Target, Glyoxalase-like domain-containing protein: MAVRQRAGVEAPAPGLVFDHVQIAVADLVAAAARFHADYGLRSIAGGRHPGRGTANRIIPLGDCYLELITIADEDEAERHPASRRVVRAVADGTLFPVWIATVDDLAAERERLLRLRLPLPALTEGSRTKPDGSRLEWRMQELVADGEPSPLPFLIEWQVPAEQYPGWLPPADPQRRVRFRSLLLSDPDPARARSLLGEVLKGQAGWWSVEEGEAGVREVRLAGPRGPIRLSSV

Starting minibinder: MPKYKATITAYFFRKDGTFEKIMEREIVIEEDETKEVSFEFDGKKYSFELGRDHYPYAIPLDSDYLKDTIYIDVKFKRIS

This is the structural model for those sequences.
Amino acid sequence: MAVRQRAGVEAPAPGLVFDHVQIAVADLVAAAARFHADYGLRSIAGGRHPGRGTANRIIPLGDCYLELITIADEDEAERHPASRRVVRAVADGTLFPVWIATVDDLAAERERLLRLRLPLPALTEGSRTKPDGSRLEWRMQELVADGEPSPLPFLIEWQVPAEQYPGWLPPADPQRRVRFRSLLLSDPDPARARSLLGEVLKGQAGWWSVEEGEAGVREVRLAGPRGPIRLSSV
Amino acid sequence: MPKYKATITAYFFRKDGTFEKIMEREIVIEEDETKEVSFEFDGKKYSFELGRDHYPYAIPLDSDYLKDTIYIDVKFKRIS
């Protein structure tokens, strides 16, 4: 049985694929309880991000996941640039700080996007230690500076074996039946946002849309064994 | 030297996603300090060191992939 695959029983789509969304919450355990009560979704401990003041729990779905994220240390989080999206989301009552797409070769994707004249921040590297002592490592490209609201994703390249992927589940785990379906995004200029997303996602369509509104993620839709699950920002 | 109130909550998380709170404690630590935290659960004693970035996030209780765990939730707030 496959240990990690991007598309379970189906091959993953080529190019960039949905990886995860961050869900900003005030209390990780209360949020985990609500996801379990409302959707039957189990979570596992994530960890803290060193020096960033954030902590998370992971809801693995097989080839993607949901990240419950909170401020665990206000003093650290206020000082660290990477935490500012989460701080802002909690302060504003916004559910989704950002969504993330997986790429196979982040350096190549960065070169492509620079040739399209997108003004990109520097690549960053990230890591955290899981409860079993193993490490997660990744490279990340933000597509807008300084935590500004945007429908655009981060791009992530994972630096771990498939079994260490945060979304991984054993092949027989029934939670694998909950699958990502679509994103509802928003922007004050939705036509421009759609054009940029089309370039970023290399023409992929059918699983994201942009409506007029404040820039960001509005809704994540999953398909479960008992019907659709809709996770909506206020 | 900055001081922080650490609010420590331990939960027993079962593999089916249910949980219960098993310990709650507040301590004060200085920025570079670690302190030992101890508690009992199900007839066993647990102990760990707590610093601002030095604590276990979870203690697995079996070898299954989605396993029963003791989840350690810590919040830090500066108080001086």
């Amino acid at each position: 049985m496959a240990v990690r695959q991007r598309a379970g029983v189906e091959a993953p789509a080529p190019g960039l694929v949905f990886d995860h969304v961050q869900i900003a919450v005030a209390d990780l355990v209360a949020a985990a309880a609500r996801f379990h009560a409302d959707y039957g979704l189990r979570s596992i401990a994530g960890g803290r991000h060193p020096g960033r003041g954030t902590a998370n729990r992971i809801i693995p779905l097989g080839d993607c996941y949901l990240e419950l994220i909170t401020i665990a240390d206000e003093d650290e989080a206020e000082r660290h640039p990477a935490s500012r999206r989460v701080v802002r989301a909690v302060a504003d009552g916004t559910l989704f700080p950002v969504w993330i797409a997986t790429v196979d070769d982040l350096a190549a994707e960065r070169e492509r996007l620079l040739r399209l004249r997108l003004p990109l921040p520097a690549l960053t590297e990230g890591s955290r230690t899981k409860p079993d002592g193993s490490r997660l490592e990744w490279r990340m490209q933000e597509l807008v500076a300084d935590g500004e609201p945007s429908p655009l994703p981060f791009l992530i390249e994972w630096q771990v074996p498939a079994e260490q992927y945060p979304g991984w589940l054993p092949p027989a785990d029934p939670q694998r039946r909950v699958r990502f379906r679509s994103l509802l995004l928003s922007d004050p200029d939705p036509a421009r946002a759609r054009s940029l997303l089309g370039e970023v996602l290399k023409g992929q369509a059918g699983w994201w849309s942009v409506e007029e509104g404040e820039a960001g993620v509005r809704e994540v839709r999953l398909a479960g064994p008992r019907g659709p699950i809709r996770l909506s920002s206020v | 030297m900055p001081k922080y109130k650490a609010t420590i909550t331990a939960y027993f998380f079962r593999k089916d996603g249910t949980f219960e709170k098993i310990m709650e404690r507040e301590i004060v630590i200085e920025e570079d300090e670690t302190k030992e935290v101890s508690f009992e659960f199900d007839g066993k004693k647990y102990s760990f060191e707590l610093g601002r970035d030095h604590y276990p996030y979870a203690i697995p209780l079996d070898s299954d992939y989605l396993k029963d765990t003791i989840y350690i939730d810590v919040k830090f707030k500066r108080i001086s």

The structures and binding effects described here are computed predictions, not measurements.

## Mutant 1

Is changing the binder's Gly17 to Ala beneficial, detrimental or neutral?

Prediction: Detrimental.

Gly17 only grazes the target's His36 and Arg42. Alanine rests against His36, but elsewhere the binder's Tyr71 loses contact with the target's Arg57. Even a methyl group here may shift how the binder sits. The starting design remains the incumbent, the best so far.

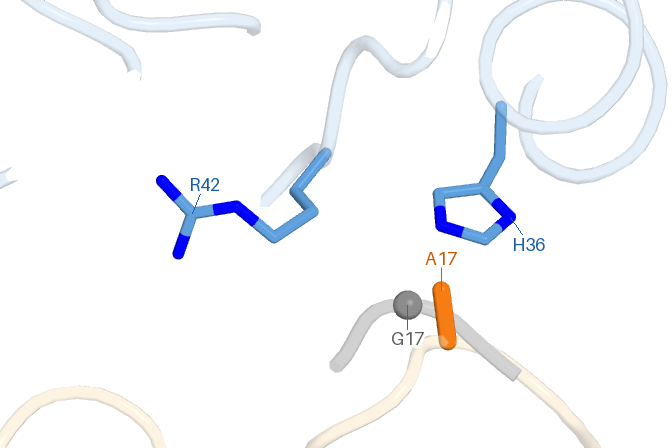
Gly17 to Ala near the target's His36 and Arg42, with the old side chain gray, the new one orange and target residues blue. Each close-up shows one of several predicted models, with close polar atoms joined by dashes; only those that persist from model to model count as bonds in the text.

## Mutant 2

Is changing the binder's Leu66 to Asp likely to strengthen binding?

Prediction: No, it probably weakens it.

Leu66, in a loop, brushes the target's Arg42, Ile44, Leu169 and Asp173. Aspartate makes no lasting contact. A short, charged side chain probably suits this partly hydrophobic patch poorly, so leucine stays.

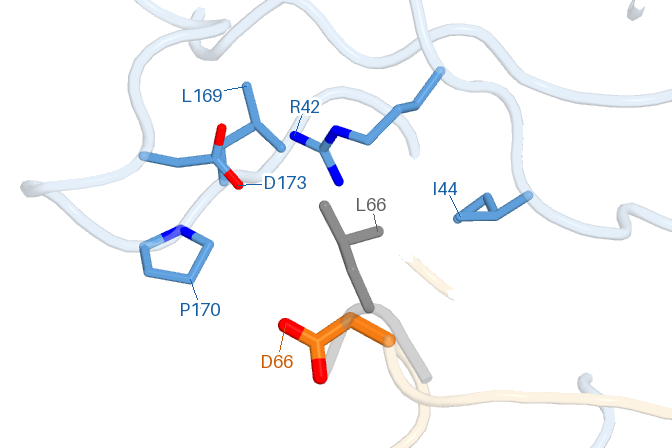
Leu66 to Asp, with the target's Arg42, Ile44, Leu169, Pro170 and Asp173.

## Mutant 3

Does changing the binder's Tyr4 to Trp and Tyr11 to Gln improve binding?

Prediction: No, a large regression.

Tyr4 lies against the target's Asp75 and hydrogen-bonds to it, while Tyr11 covers the target's Val29. The mutant has no reliable modelled placement. Tryptophan lacks the hydroxyl and glutamine is less hydrophobic, so either could be responsible. Both are dropped.

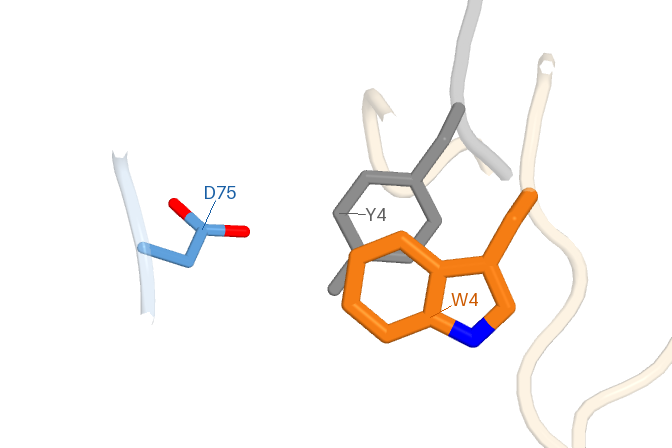
Tyr4 to Trp beside the target's Asp75.

## Mutant 4

What is the binding outcome of changing the binder's Asp16 to Asn and Arg52 to Met?

Prediction: A large reduction.

Asp16 makes a backbone hydrogen bond to the target's His36. Arg52 forms salt bridges with the target's Asp73 and Glu76, plus a backbone hydrogen bond to its Arg48. The mutant's position is uncertain. Methionine cannot form salt bridges, a plausible cause, though Asn16 may contribute. Neither is kept.

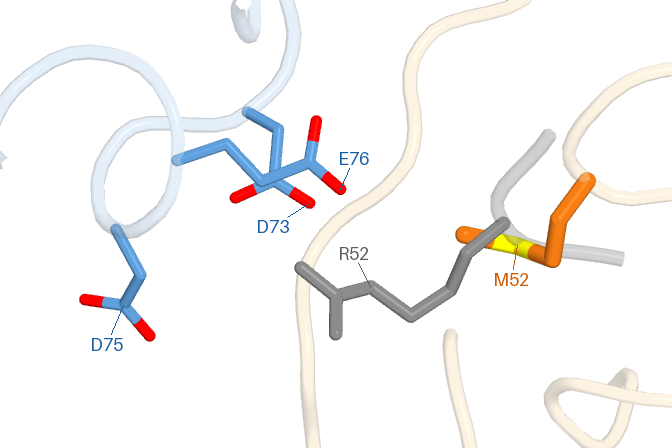
Arg52 to Met, with the target's Asp73, Asp75 and Glu76.

## Mutant 5

True or false: changing the binder's Thr18 to Leu and Arg52 to Glu would outperform the incumbent.

Prediction: False, it would underperform badly.

Thr18 has only a glancing contact with the target's His36. Glutamate at 52 would face the acidic residues that arginine paired with, and repulsion may explain why no convincing complex emerges. Leucine's share is unknown, and the incumbent stands.

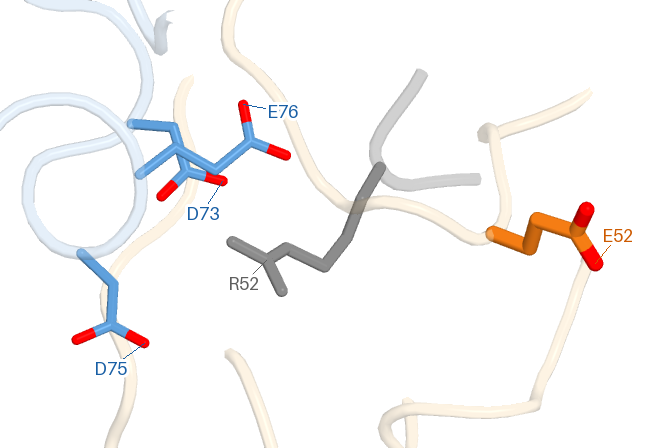
Arg52 to Glu, laid onto the earlier design's pose, with the target's Asp73, Asp75 and Glu76.

## Mutant 6

Is changing the binder's Lys15 to Met and Asp16 to Leu beneficial, detrimental or neutral?

Prediction: Strongly detrimental.

Lys15 skims the target's Arg42, and Asp16 hydrogen-bonds to the target's His36. The mutant cannot be placed with confidence. Because that bond uses the backbone, hydrophobic replacements may act indirectly by disturbing the loop's shape. Both are discarded.

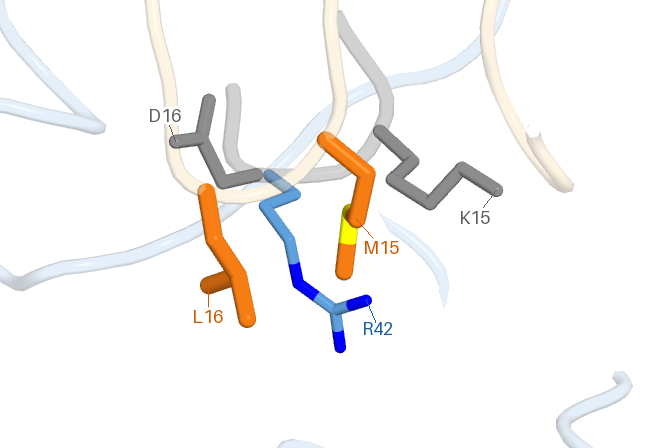
Asp16 to Leu and Lys15 to Met, laid onto the earlier design's pose, near the target's Arg42.

## Mutant 7

Is changing the binder's Tyr4 to Gln and Tyr71 to Trp likely to strengthen binding?

Prediction: No, it probably weakens it greatly.

Gln4 keeps a hydrogen bond to the target's Asp75 but loses tyrosine's packing. Trp71 still meets the target's Ala45 and Arg57 but leaves Val29. The binder's Arg52 also stops resting on the target's Glu76. Poorer fit at either changed site could be the cause, and both tyrosines stay.

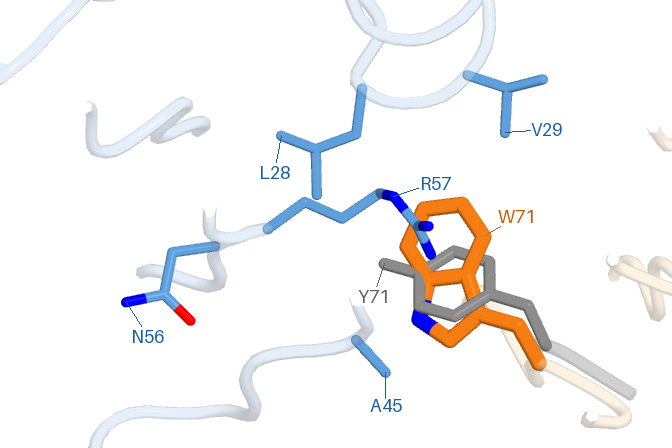
Tyr71 to Trp among the target's Leu28, Val29, Ala45, Asn56 and Arg57.

## Mutant 8

Does changing the binder's Tyr57 to Pro improve binding?

Prediction: Yes, an improvement.

Tyr57 lies on the target's Gly47 and Arg48. Proline gives up Arg48 and nestles against the target's Gly46, Gly47 and Pro131. Glycines leave the backbone accessible, which may suit a compact ring, and proline may also stiffen the binder's loop. This mutant becomes the incumbent.

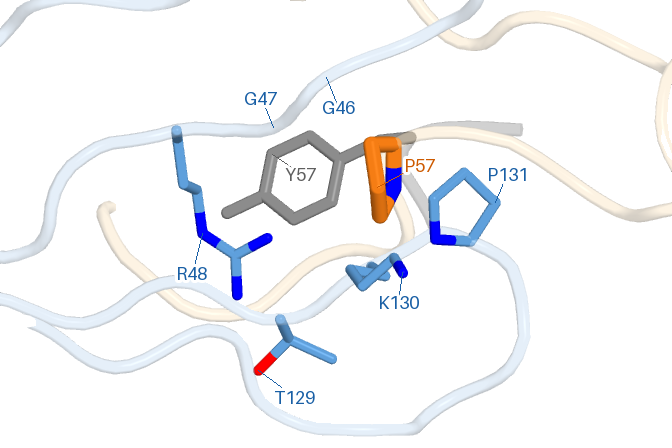
Tyr57 to Pro, with the target's Gly46, Gly47, Arg48 and Pro131.

## Mutant 9

What is the binding outcome of changing the binder's Tyr65 to Asn?

Prediction: No meaningful shift.

Tyr65 spreads over the target's Trp168, Leu169 and Pro170 and hydrogen-bonds to the Trp168 backbone. Asparagine merely grazes the target's Ile44. The contacts do not explain the tie, but it suggests that the ring is dispensable. The incumbent is unchanged.

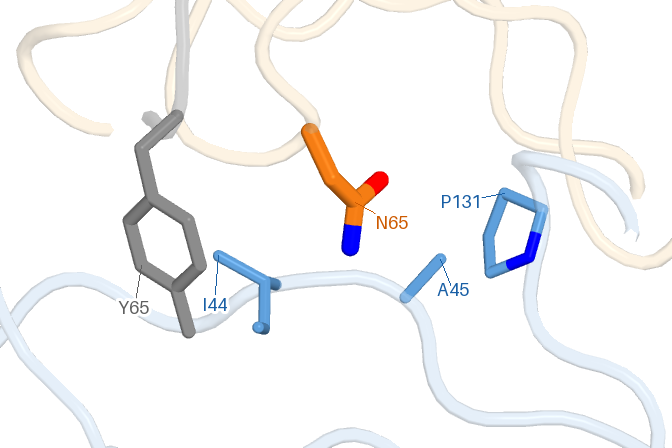
Tyr65 to Asn, with the old binder laid onto the new pose, near the target's Ile44, Ala45 and Pro131.

## Mutant 10

True or false: changing the binder's Tyr55 to Lys would outperform the incumbent.

Prediction: False, it would fall far short.

Tyr55 rests on the target's Arg48, whereas lysine turns to the target's Thr129. The binder's Pro57 also loses its contacts with the target's Gly47 and Pro131. An aromatic ring is a natural partner for arginine, and a positive charge may instead push the loop away. Tyrosine stays.

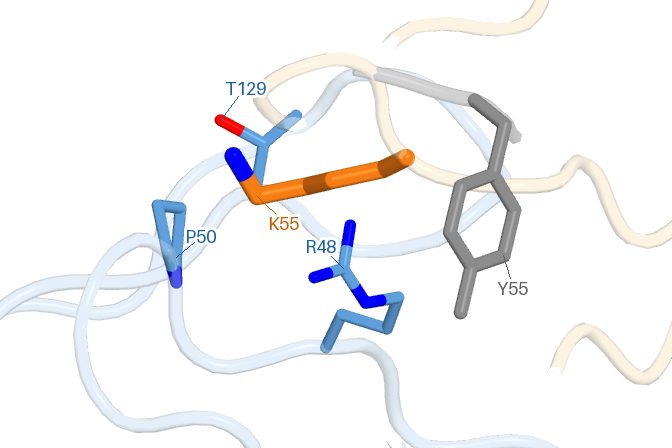
Tyr55 to Lys, with the target's Arg48, Pro50 and Thr129.

## Mutant 11

Is changing the binder's Tyr4 to Gln and Arg52 to Tyr beneficial, detrimental or neutral?

Prediction: Strongly detrimental.

The changes remove the ring against the target's Asp75 and the charge paired with its Asp73 and Glu76. No dependable bound arrangement results. Lost charge pairing fits every Arg52 replacement so far, but Gln4 was also in a much weaker predicted binder. Neither is adopted.

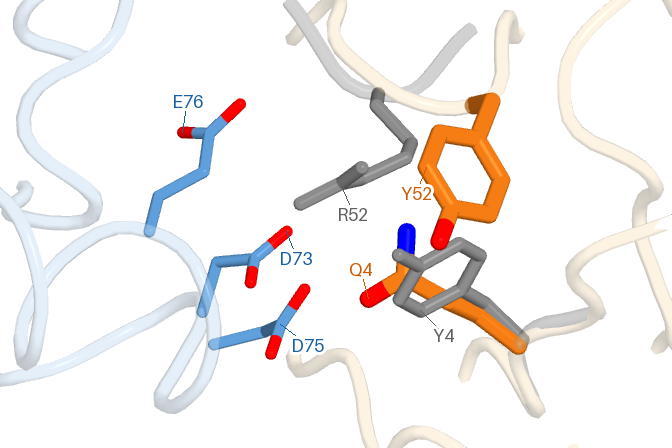
Arg52 to Tyr and Tyr4 to Gln, laid onto the earlier design's pose, with the target's Asp73, Asp75 and Glu76.

## Mutant 12

Is changing the binder's Tyr65 to Gly and Phe76 to Tyr likely to strengthen binding?

Prediction: No, it probably weakens it.

Gly65 gives up tyrosine's contacts around the target's Trp168. Tyr76 preserves phenylalanine's contacts with the target's Ala72 and Asp73 and adds Arg48. However, the binder's Pro57 slips off the target's Gly47 and Pro131. Since asparagine is tolerated at 65, glycine's flexibility or the new hydroxyl at 76 seems a likelier cause than the missing ring. The incumbent holds.

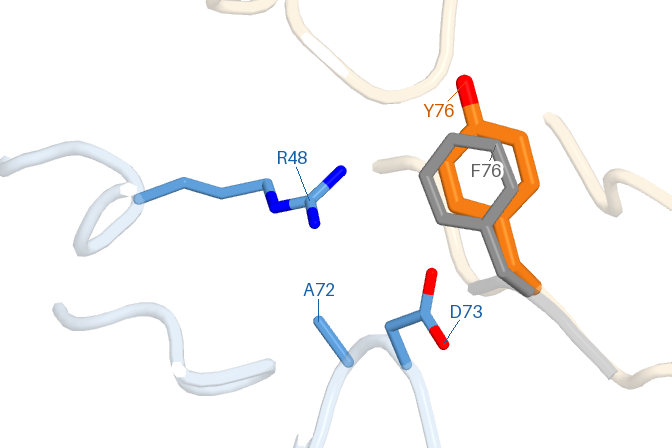
Phe76 to Tyr, with the target's Arg48, Ala72 and Asp73.

## Mutant 13

Does changing the binder's Tyr65 to Asn and Tyr71 to Phe improve binding?

Prediction: Yes, an improvement.

Asn65 lightly touches the target's Ile44 and Lys130, while the binder's Leu66 settles onto the target's Trp168 and Pro170, where Tyr65 used to lie. Phe71 retains tyrosine's contacts with the target's Val29, Ala45 and Arg57.

Asn65 alone was a predicted tie, which points to Phe71, at least in this pairing. This largely hydrophobic site may prefer a ring without a hydroxyl. Both changes enter the incumbent.

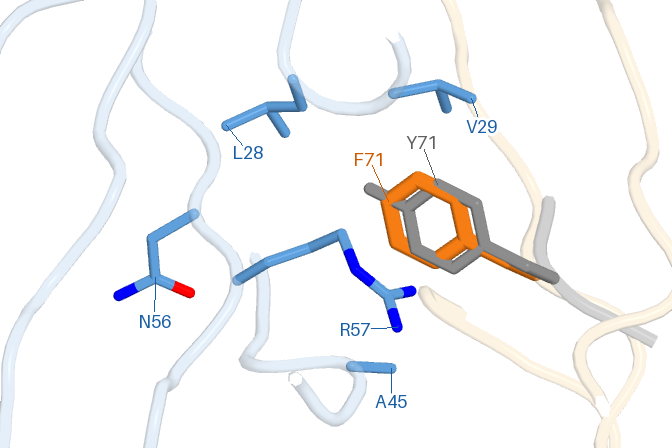
Tyr71 to Phe among the target's Leu28, Val29, Ala45, Asn56 and Arg57.

## Mutant 14

What is the binding outcome of changing the binder's Lys67 to Gly and Val74 to Pro?

Prediction: An improvement.

Neither residue at 67 makes a persistent target contact, and both residues at 74 only skim the target's Ala72. The contacts offer no explanation, though glycine and proline could alter the backbone's preferred shape. The pair carries forward, with neither credited alone.

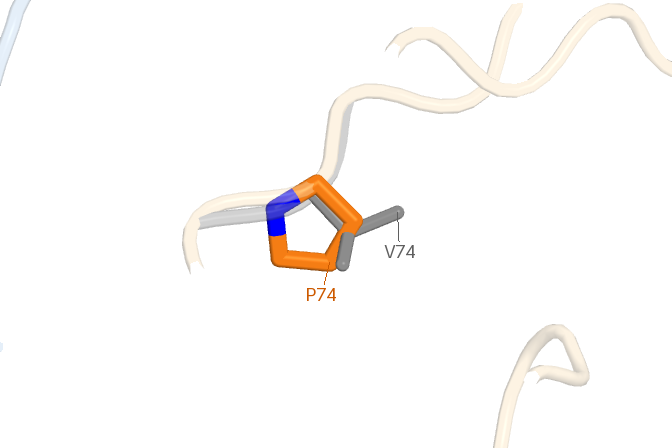
Val74 to Pro, with no target residue close enough to be drawn.

## Mutant 15

True or false: changing the binder's Ala58 to Leu would outperform the incumbent.

Prediction: False, it would underperform.

Ala58 sits against the target's Pro131, and leucine reaches the target's Ala45 as well. But the binder's Pro60 loses Pro131, and its Phe13 loses the target's Ala32. The extra bulk may prop the surfaces apart, so alanine stays.

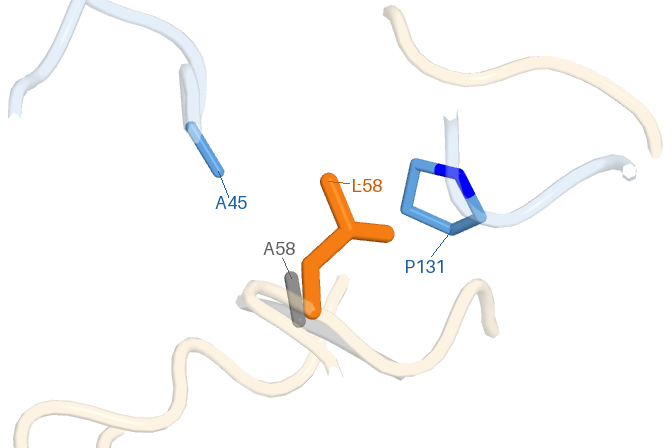
Ala58 to Leu, with the target's Ala45 and Pro131.

## Mutant 16

Is changing the binder's Lys15 to Val and Asp16 to Gln beneficial, detrimental or neutral?

Prediction: Strongly detrimental.

The original pair sits by the target's Arg42 and His36, but the mutant finds no trustworthy placement. Aspartate often stabilizes turns, which could explain why every mutant lacking Asp16 fares badly, although each carries another change. The incumbent stands.

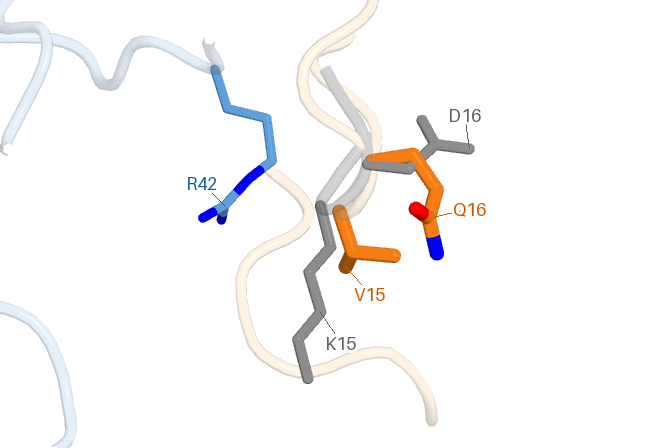
Asp16 to Gln and Lys15 to Val, laid onto the earlier design's pose, near the target's Arg42.

## Mutant 17

Is changing the binder's Tyr11 to Val likely to strengthen binding?

Prediction: No, probably neutral.

Valine contacts the target's Val29 as tyrosine does, though the binder's Phe13 loses touch with that residue. A smaller hydrophobic side chain appears sufficient here. Tyr11 is retained.

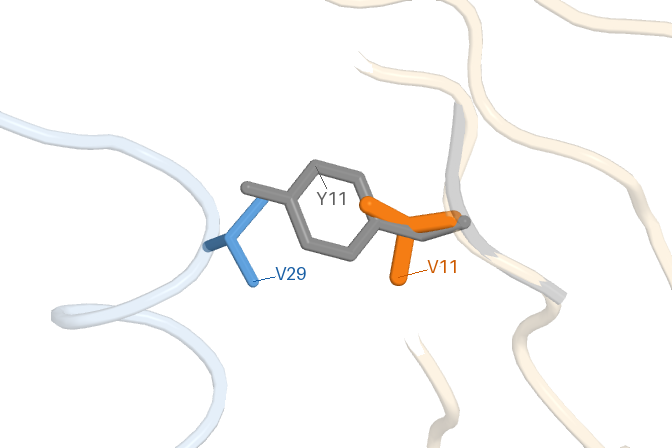
Tyr11 to Val beside the target's Val29.

## What the predictions favor

The best design is mutant 14, predicted to bind far better than the start, with a confidently modelled interface. It carries Tyr57 to Pro, Tyr65 to Asn, Lys67 to Gly, Tyr71 to Phe and Val74 to Pro.

Final sequence: MPKYKATITAYFFRKDGTFEKIMEREIVIEEDETKEVSFEFDGKKYSFELGRDHYPPAIPLDSDNLGDTIFIDPKFKRIS

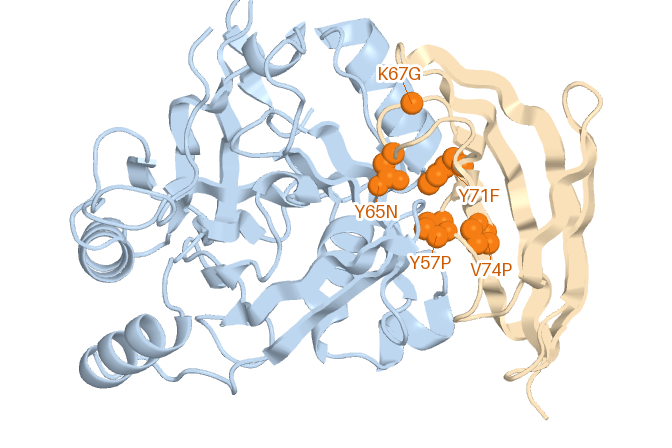
The final complex, with the target pale blue, the binder pale orange and side chains that differ from the start as orange spheres.

The predictions favor hydrophobic cover around the target's Val29, supplied by the binder's Phe13, Phe19, Phe71 and either tyrosine or valine at 11. Near the target's Gly47 and Pro131, they favor the compact Pro57 and Ala58. The binder's Tyr55 offers a ring to the target's Arg48, and Leu66 covers the target's Ile44, Trp168 and Pro170, with Asn65 now hydrogen-bonding to the backbone of the target's Asp132.

The target's acidic Asp73, Asp75 and Glu76 are met by the binder's Arg52, Arg78 and Tyr4. Its Lys75 and Phe76 add hydrogen bonds to the target's backbone, though Lys75 and Arg78 were never varied.

The predictions argue against added bulk at binder positions 17 and 58, lysine at 55 and aspartate at 66. On the less certain evidence of paired changes, they also favor keeping Tyr4, the Lys15–Asp16 loop and the positive charge at 52, and avoiding tryptophan at 71.